# Side-chain changes in a minibinder against a bacterial DUF2203 protein

Target, a DUF2203 domain-containing protein: MTTATKYFSPAEARSTLPLVRRIVKDILDTSREMRLTAEEIDDEYIKYNPQIKKMAEDINGFIAELEEIGCFYKDWNFNIGLVDFPAVIDNKEVMLCWKSDEDDIKFFHDIDAGYSGRKPIPEDYLNF

Starting minibinder: MSKVKLLMYLIFVNEPDSSEENLEELEEELEKLADIRGNLSDEEFSEKFEKIMKAFLEKRAKQ

The two are predicted to dock like this:
Amino acid sequence: MTTATKYFSPAEARSTLPLVRRIVKDILDTSREMRLTAEEIDDEYIKYNPQIKKMAEDINGFIAELEEIGCFYKDWNFNIGLVDFPAVIDNKEVMLCWKSDEDDIKFFHDIDAGYSGRKPIPEDYLNF
Amino acid sequence: MSKVKLLMYLIFVNEPDSSEENLEELEEELEKLADIRGNLSDEEFSEKFEKIMKAFLEKRAKQ
């Protein structure tokens, strides 16, 4: 399956954020439940457990929902959640970057820089 | 249970056709990453995971 890249303005990403927040919450809640369930199972039997399989399928489905919206889940520690939205600023492709404890989308990074390279979105762009 | 097992199960459901040998190699790489987790920021961990995953998918595609 191939989906053309959607580019977000900061305003579009902000309007999408309520849905994205719910999906990220589902990811984090399910990952926590999966880890707790796995603690009750001997390591050699975890991969045969139908509850673990179902929760893994659910998490992957939630990640796919973000991709259908056009954004990408980036927190593989499953701590707080991190989502990148493709965008263009000053004719350059970048990622708008949102961490789930932030109340709005205010940062971006170059494609190759990742979270550690986050910069504030220029104020002129925030309202478009 | 470690985050390695969580990640392995997410991969299992997306890669049902991968050989046991390929999955064992992936698990070994993720265990090595987990061994140094305490030395990594959250961002460094996620970046290294994505590189490991990319290499795994590329190797699988060649088989």
């Amino acid at each position: 399956m191939t989906t053309a890249t959607k580019y977000f303005s900061p305003a579009e990403a902000r309007s999408t954020l309520p849905l994205v927040r719910r999906i990220v919450k589902d990811i984090l809640d399910t990952s926590r439940e999966m880890r707790l369930t796995a603690e009750e199972i001997d390591d050699e039997y975890i991969k045969y457990n139908p509850q673990i399989k179902k929760m893994a399928e659910d998490i992957n489905g939630f990640i796919a929902e973000l991709e259908e919206i056009g954004c990408f889940y980036k927190d593989w520690n499953f701590n707080i959640g991190l989502v990148d939205f493709p965008a263009v600023i000053d004719n350059k492709e970048v990622m708008l970057c949102w961490k789930s404890d932030e109340d709005d989308i205010k940062f971006f990074h170059d494609i190759d820089a990742g979270y550690s390279g986050r910069k504030p979105i220029p104020e002129d762009y925030l309202n478009f | 249970m470690s985050k390695v097992k969580l990640l392995m199960y997410l991969i299992f459901v997306n890669e049902p056709d991968s050989s046991e040998e390929n999955l064992e190699e992936l698990e070994e790489e993720l265990e090595k990453l987990a061994d140094i987790r305490g030395n990594l920021s959250d961002e460094e961990f996620s970046e290294k995971f994505e590189k490991i995953m990319k290499a795994f998918l590329e190797k699988r595609a060649k088989q």

The target site combines a helical surface, including Met34, Ala56 and Ile59, with a loop running from Tyr73 to Asn79. The binder's first helix lies against the helical surface and target Phe78, while its second and third helices meet the loop.

All structures and outcomes here are predictions, untested by experiment. Each step is compared with the parent, the best design up to that point.

## 1. L6F

What happens when phenylalanine replaces Leu6 in the binder's first helix?

Prediction: Predicted binding is greatly improved, and L6F is kept. The ring retains leucine's contacts with target Met34 and Phe78 and reaches Ser31 and Arg35, probably filling this surface more completely. Binder Tyr9 and Asp42 also gain contacts.

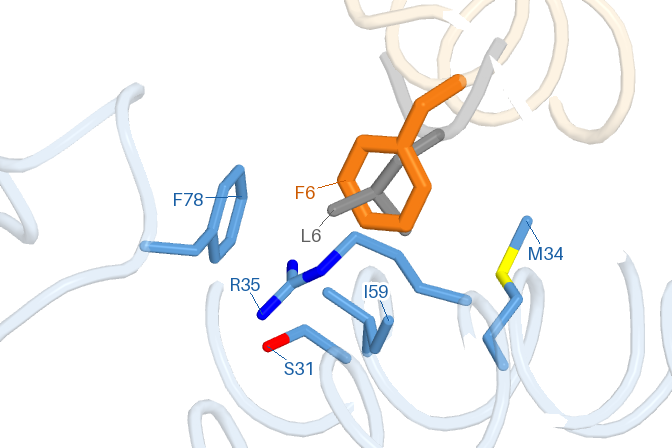
L6F, with the old side chain gray, the new one orange, and target Ser31, Met34, Arg35 and Phe78 blue. Each close-up shows one of several predicted models, with close polar atoms joined by dashes; the description keeps to bonds found in a majority of the models.

## 2. K3I

How does isoleucine compare with Lys3 in the binder's first helix?

Prediction: The variant is predicted to bind more tightly and becomes the parent. Lysine sits near the positively charged target Arg35. Isoleucine only grazes target Trp76 and Asn77, so relief of repulsion is the likelier benefit.

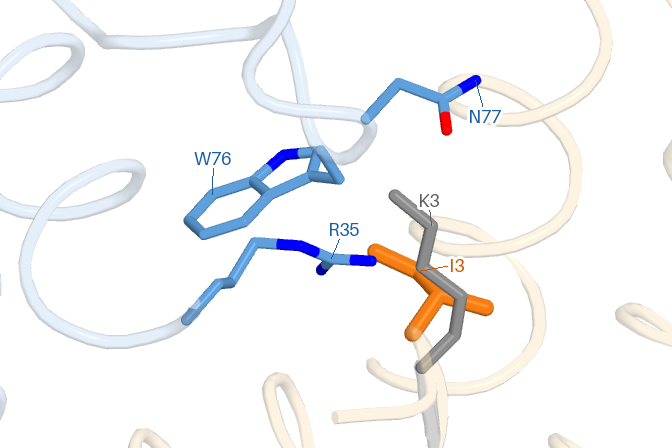
K3I beside target Arg35, Trp76 and Asn77.

## 3. K5N, L10I, V13H and S46K

What follows from combining three first-helix mutations with S46K in the third helix?

Prediction: Predicted binding is sharply reduced, so the parent stays. In the parent, Lys5 forms a salt bridge with target Asp43, Leu10 and Val13 cover target Ala56, and Ser46 hydrogen-bonds to the target loop. The variant cannot be placed reliably, and no single mutation can be blamed.

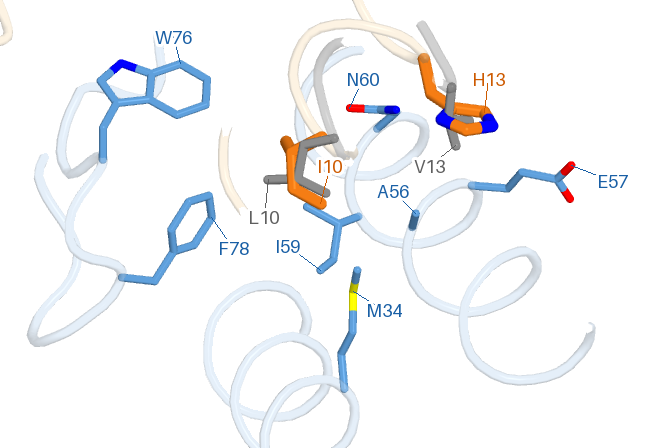
L10I and V13H near target Ala56, Glu57, Ile59 and Phe78.

## 4. E50D

Does shortening Glu50 in the binder's third helix matter?

Prediction: E50D is predicted to diminish binding and is dropped. Aspartate preserves the salt bridge to target Lys74 and the hydrogen bond to Trp76, but no longer packs against either. Glutamate's extra methylene apparently supplies useful contact.

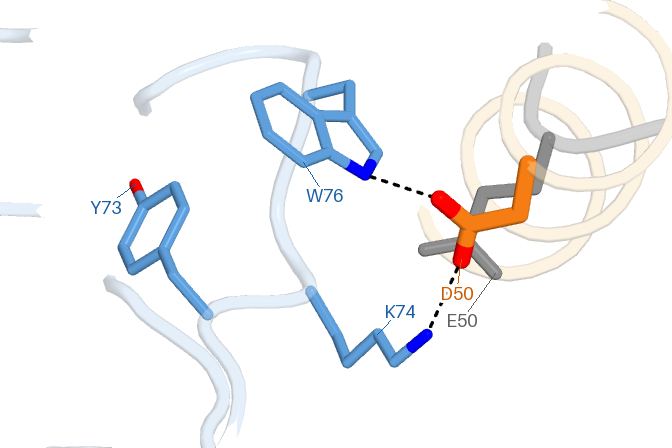
E50D with target Tyr73, Lys74 and Trp76.

## 5. D42L

How does leucine fare in place of Asp42 in the binder's third helix?

Prediction: It comes out behind in the prediction and is set aside. Leucine removes a like charge near target Asp75, but gives up a hydrogen bond to Asn79 and contact with Asn77. Those interactions seem to outweigh the repulsion.

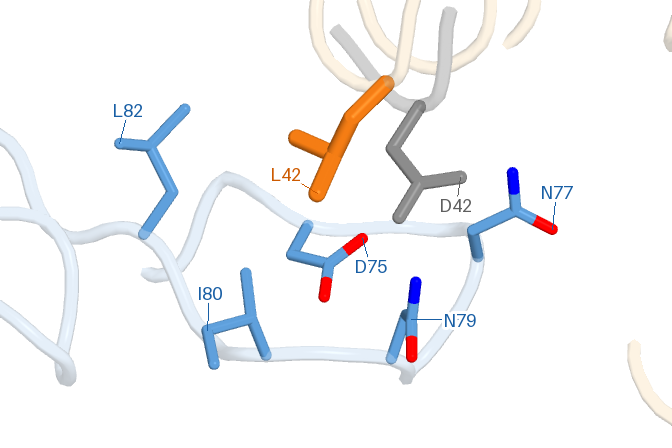
D42L near target Asp75, Asn77 and Asn79.

## 6. V13T

What if Val13 in the binder's first helix becomes threonine?

Prediction: Predicted binding is essentially unchanged, and valine stays. Both side chains rest against target Ala56 and Glu57, consistent with their similar branched shapes.

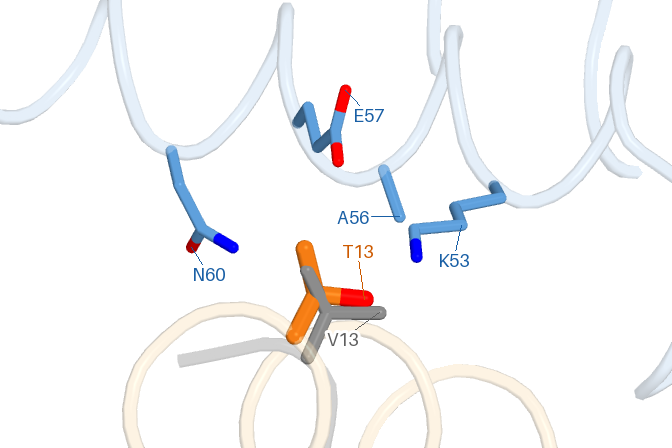
V13T facing target Lys53, Ala56, Glu57 and Asn60.

## 7. Y9A

What does trimming Tyr9 to alanine do in the binder's first helix?

Prediction: Y9A is predicted to boost binding and is carried forward. Alanine still touches target Lys47, but loses tyrosine's hydrogen bond to that backbone and its contact with Met34. Binder Phe12 and Val13 now reach target Tyr48 and Lys53, respectively, suggesting that the helix settles differently without the bulky ring.

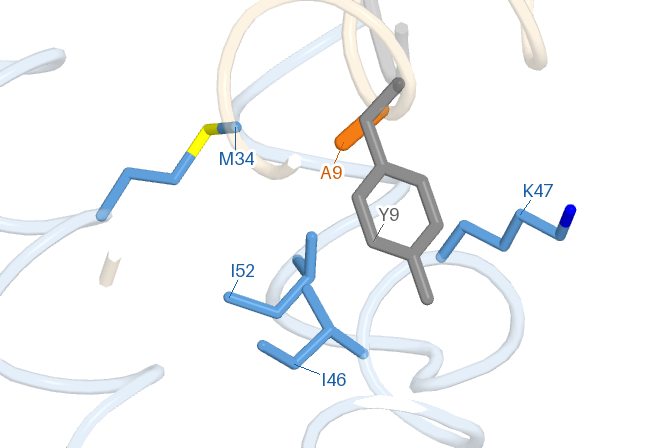
Y9A among target Met34, Ile46, Lys47 and Ile52.

## 8. F45E

What is the effect of glutamate replacing Phe45 in the binder's third helix?

Prediction: The variant is predicted to bind much more weakly and is discarded. Phenylalanine lies against target Trp76 and Asn77, whereas glutamate merely brushes Asn77. Trading aromatic packing for a charge probably explains the loss.

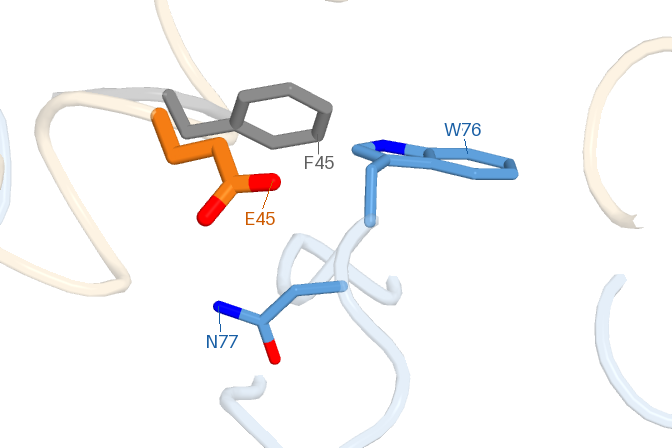
F45E beside target Trp76 and Asn77.

## 9. V13H, S46L, E47W and E50T

How does V13H perform alongside three third-helix mutations?

Prediction: The combination falls far behind in the prediction and is not kept. The parent's Val13 contacts a target helix, while its Ser46, Glu47 and Glu50 make polar links to target Lys74, Trp76 and Tyr115. Disrupting these may matter, but the variant's placement is too uncertain to tell.

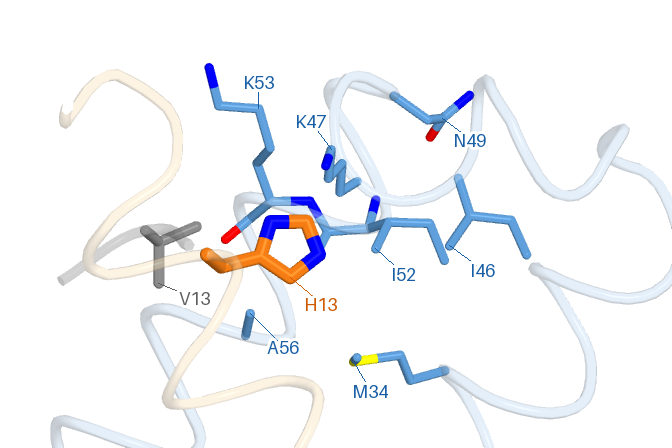
V13H laid onto the parent's pose, with target Ile52, Lys53 and Ala56.

## 10. F6I, V13N, I36E and R37D

What happens with two mutations in each of the first two helices?

Prediction: Predicted binding is reduced, and the parent stands. Binder Ile6 loses the ring's contacts with target Ser31 and Phe78, while binder Asn13 trades contact with target Lys53 for a hydrogen bond to Asn60. On the second helix, position 36 still makes no lasting contact, and position 37 keeps its hydrogen bond to target Asn77. Losing the ring is a plausible cause, though not isolated here.

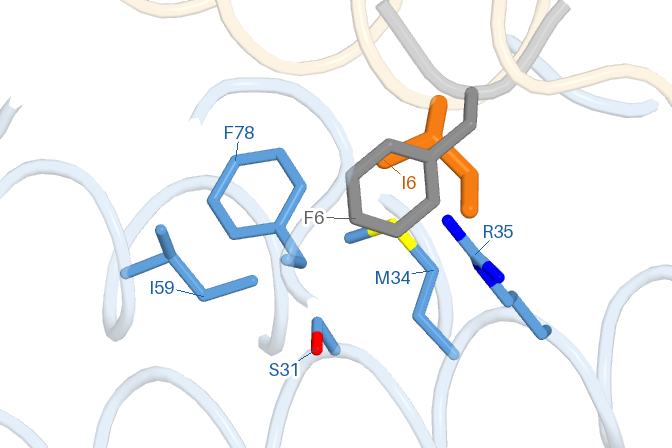
F6I with target Ser31, Met34, Arg35 and Phe78.

## 11. F12E

How does glutamate compare with Phe12 in the binder's first helix?

Prediction: The two come out about level in the prediction, so the parent is retained. Packing against target Lys47 and Tyr48 dwindles to a light touch on Lys47, suggesting that this ring is dispensable.

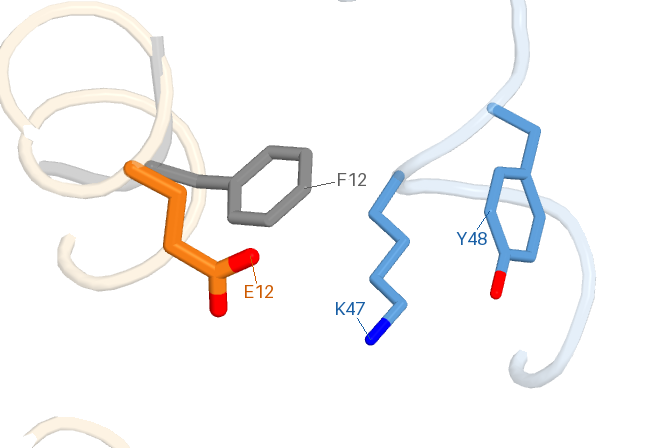
F12E next to target Lys47 and Tyr48.

## 12. F45S

What if binder Phe45 becomes a small, polar serine?

Prediction: F45S is predicted to bind more weakly and is dropped. Serine hydrogen-bonds to target Asn77 but loses the packing against Trp76. As with glutamate, a polar group seems a poor substitute for the ring.

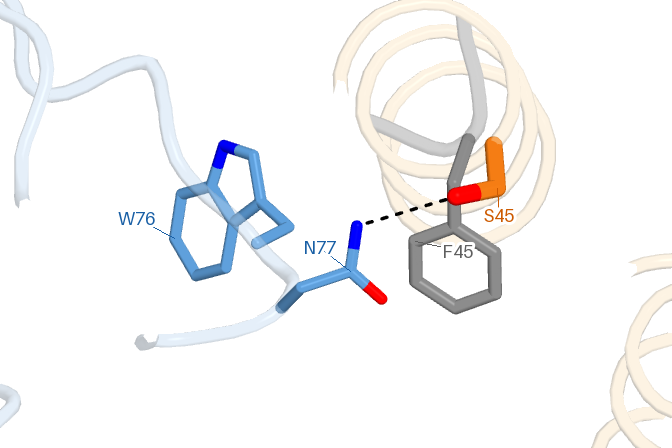
F45S with target Trp76 and Asn77.

## 13. S46M

What does methionine do in place of Ser46 in the binder's third helix?

Prediction: Predicted binding is greatly reduced, and serine stays. Serine hydrogen-bonds to the backbone of target Lys74 and Trp76, whereas methionine lacks the hydroxyl and lies against Asp75 and Leu82. Despite gains elsewhere, binder Asp42 and Phe45 lose loop contacts, suggesting that the longer side chain disturbs its neighbours.

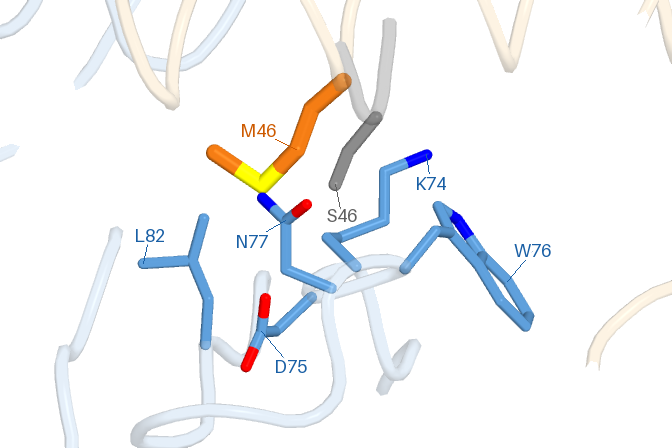
S46M among target Lys74, Asp75, Trp76 and Leu82.

## 14. F12E, N14E, E15Y and R37K

What comes of changing the first helix, the following loop and the second helix together?

Prediction: This variant comes out ahead in the prediction, and all four mutations are kept. Binder Glu12 gives up the ring's packing and only skims target Lys47. Binder Glu14 and Lys37 preserve contacts with target Asn60 and Asn77, respectively, and position 15 still has no steady partner. The contacts do not explain the gain.

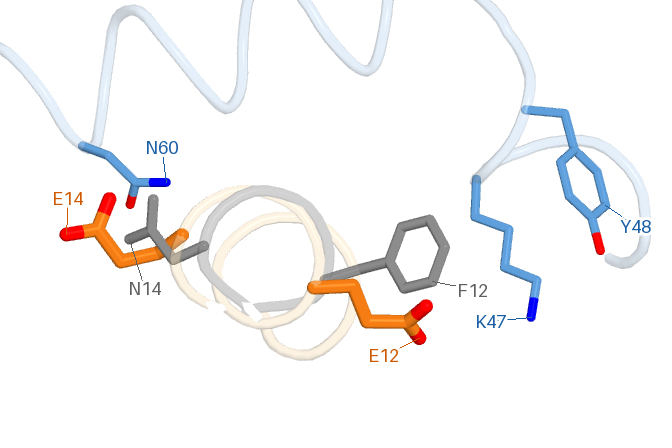
F12E and N14E with target Lys47, Tyr48 and Asn60.

## 15. F49K

How does lysine fare in place of Phe49 in the binder's third helix?

Prediction: F49K is predicted to diminish binding severely and is rejected. Both residues contact target Trp76, but a flexible, charged chain probably covers it less well than a ring. Binder Glu14 also loses touch with target Asn60.

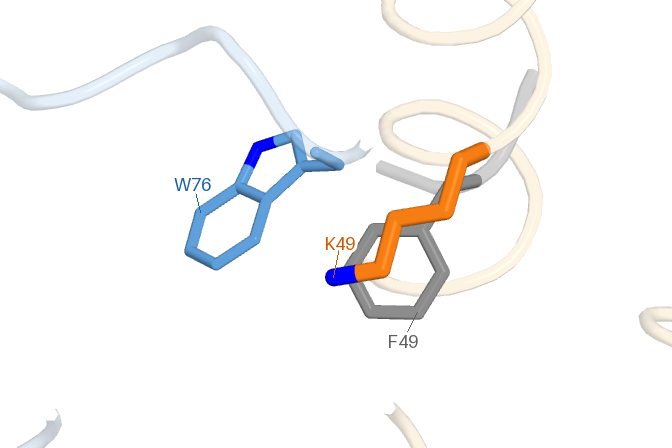
F49K against target Trp76.

## 16. E43D

Does shortening Glu43 in the binder's third helix matter?

Prediction: Predicted binding is about the same, and glutamate remains. Either acid rests on target Tyr115, so the extra length seems unimportant here.

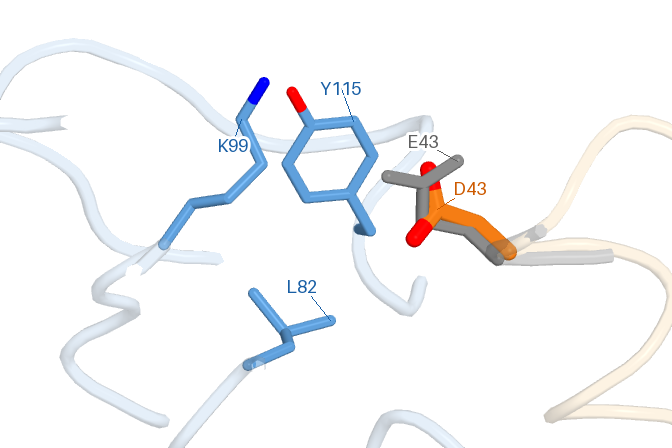
E43D near target Leu82, Lys99 and Tyr115.

## What this target wants from a binder

The best design comes from step 14 and carries K3I, L6F, Y9A, F12E, N14E, E15Y and R37K. It is predicted to bind far more tightly than the start, with a confidently modelled interface.

Final sequence: MSIVKFLMALIEVEYPDSSEENLEELEEELEKLADIKGNLSDEEFSEKFEKIMKAFLEKRAKQ

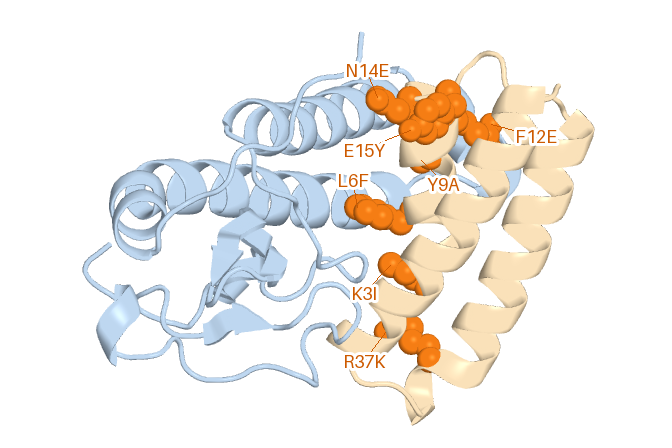
The final complex, with the target pale blue, the binder pale orange and side chains that differ from the start as orange spheres.

On the binder's first helix, the predictions favor phenylalanine at position 6 against target Met34 and Phe78, isoleucine over lysine at 3, and alanine over tyrosine at 9. Binder Leu10 supplies hydrophobic packing, though it is never varied alone. Position 13 accepts valine or threonine, and position 12 needs no ring.

On the third helix, they favor phenylalanines at 45 and 49 around target Trp76, a small hydrogen-bonding serine at 46, aspartate at 42 for target Asn79, and glutamate at 50 to pack and pair with target Lys74. Position 43 takes either acid. The changes to avoid are polar or charged replacements for those two rings, bulk at 46, leucine at 42 and a shorter acid at 50.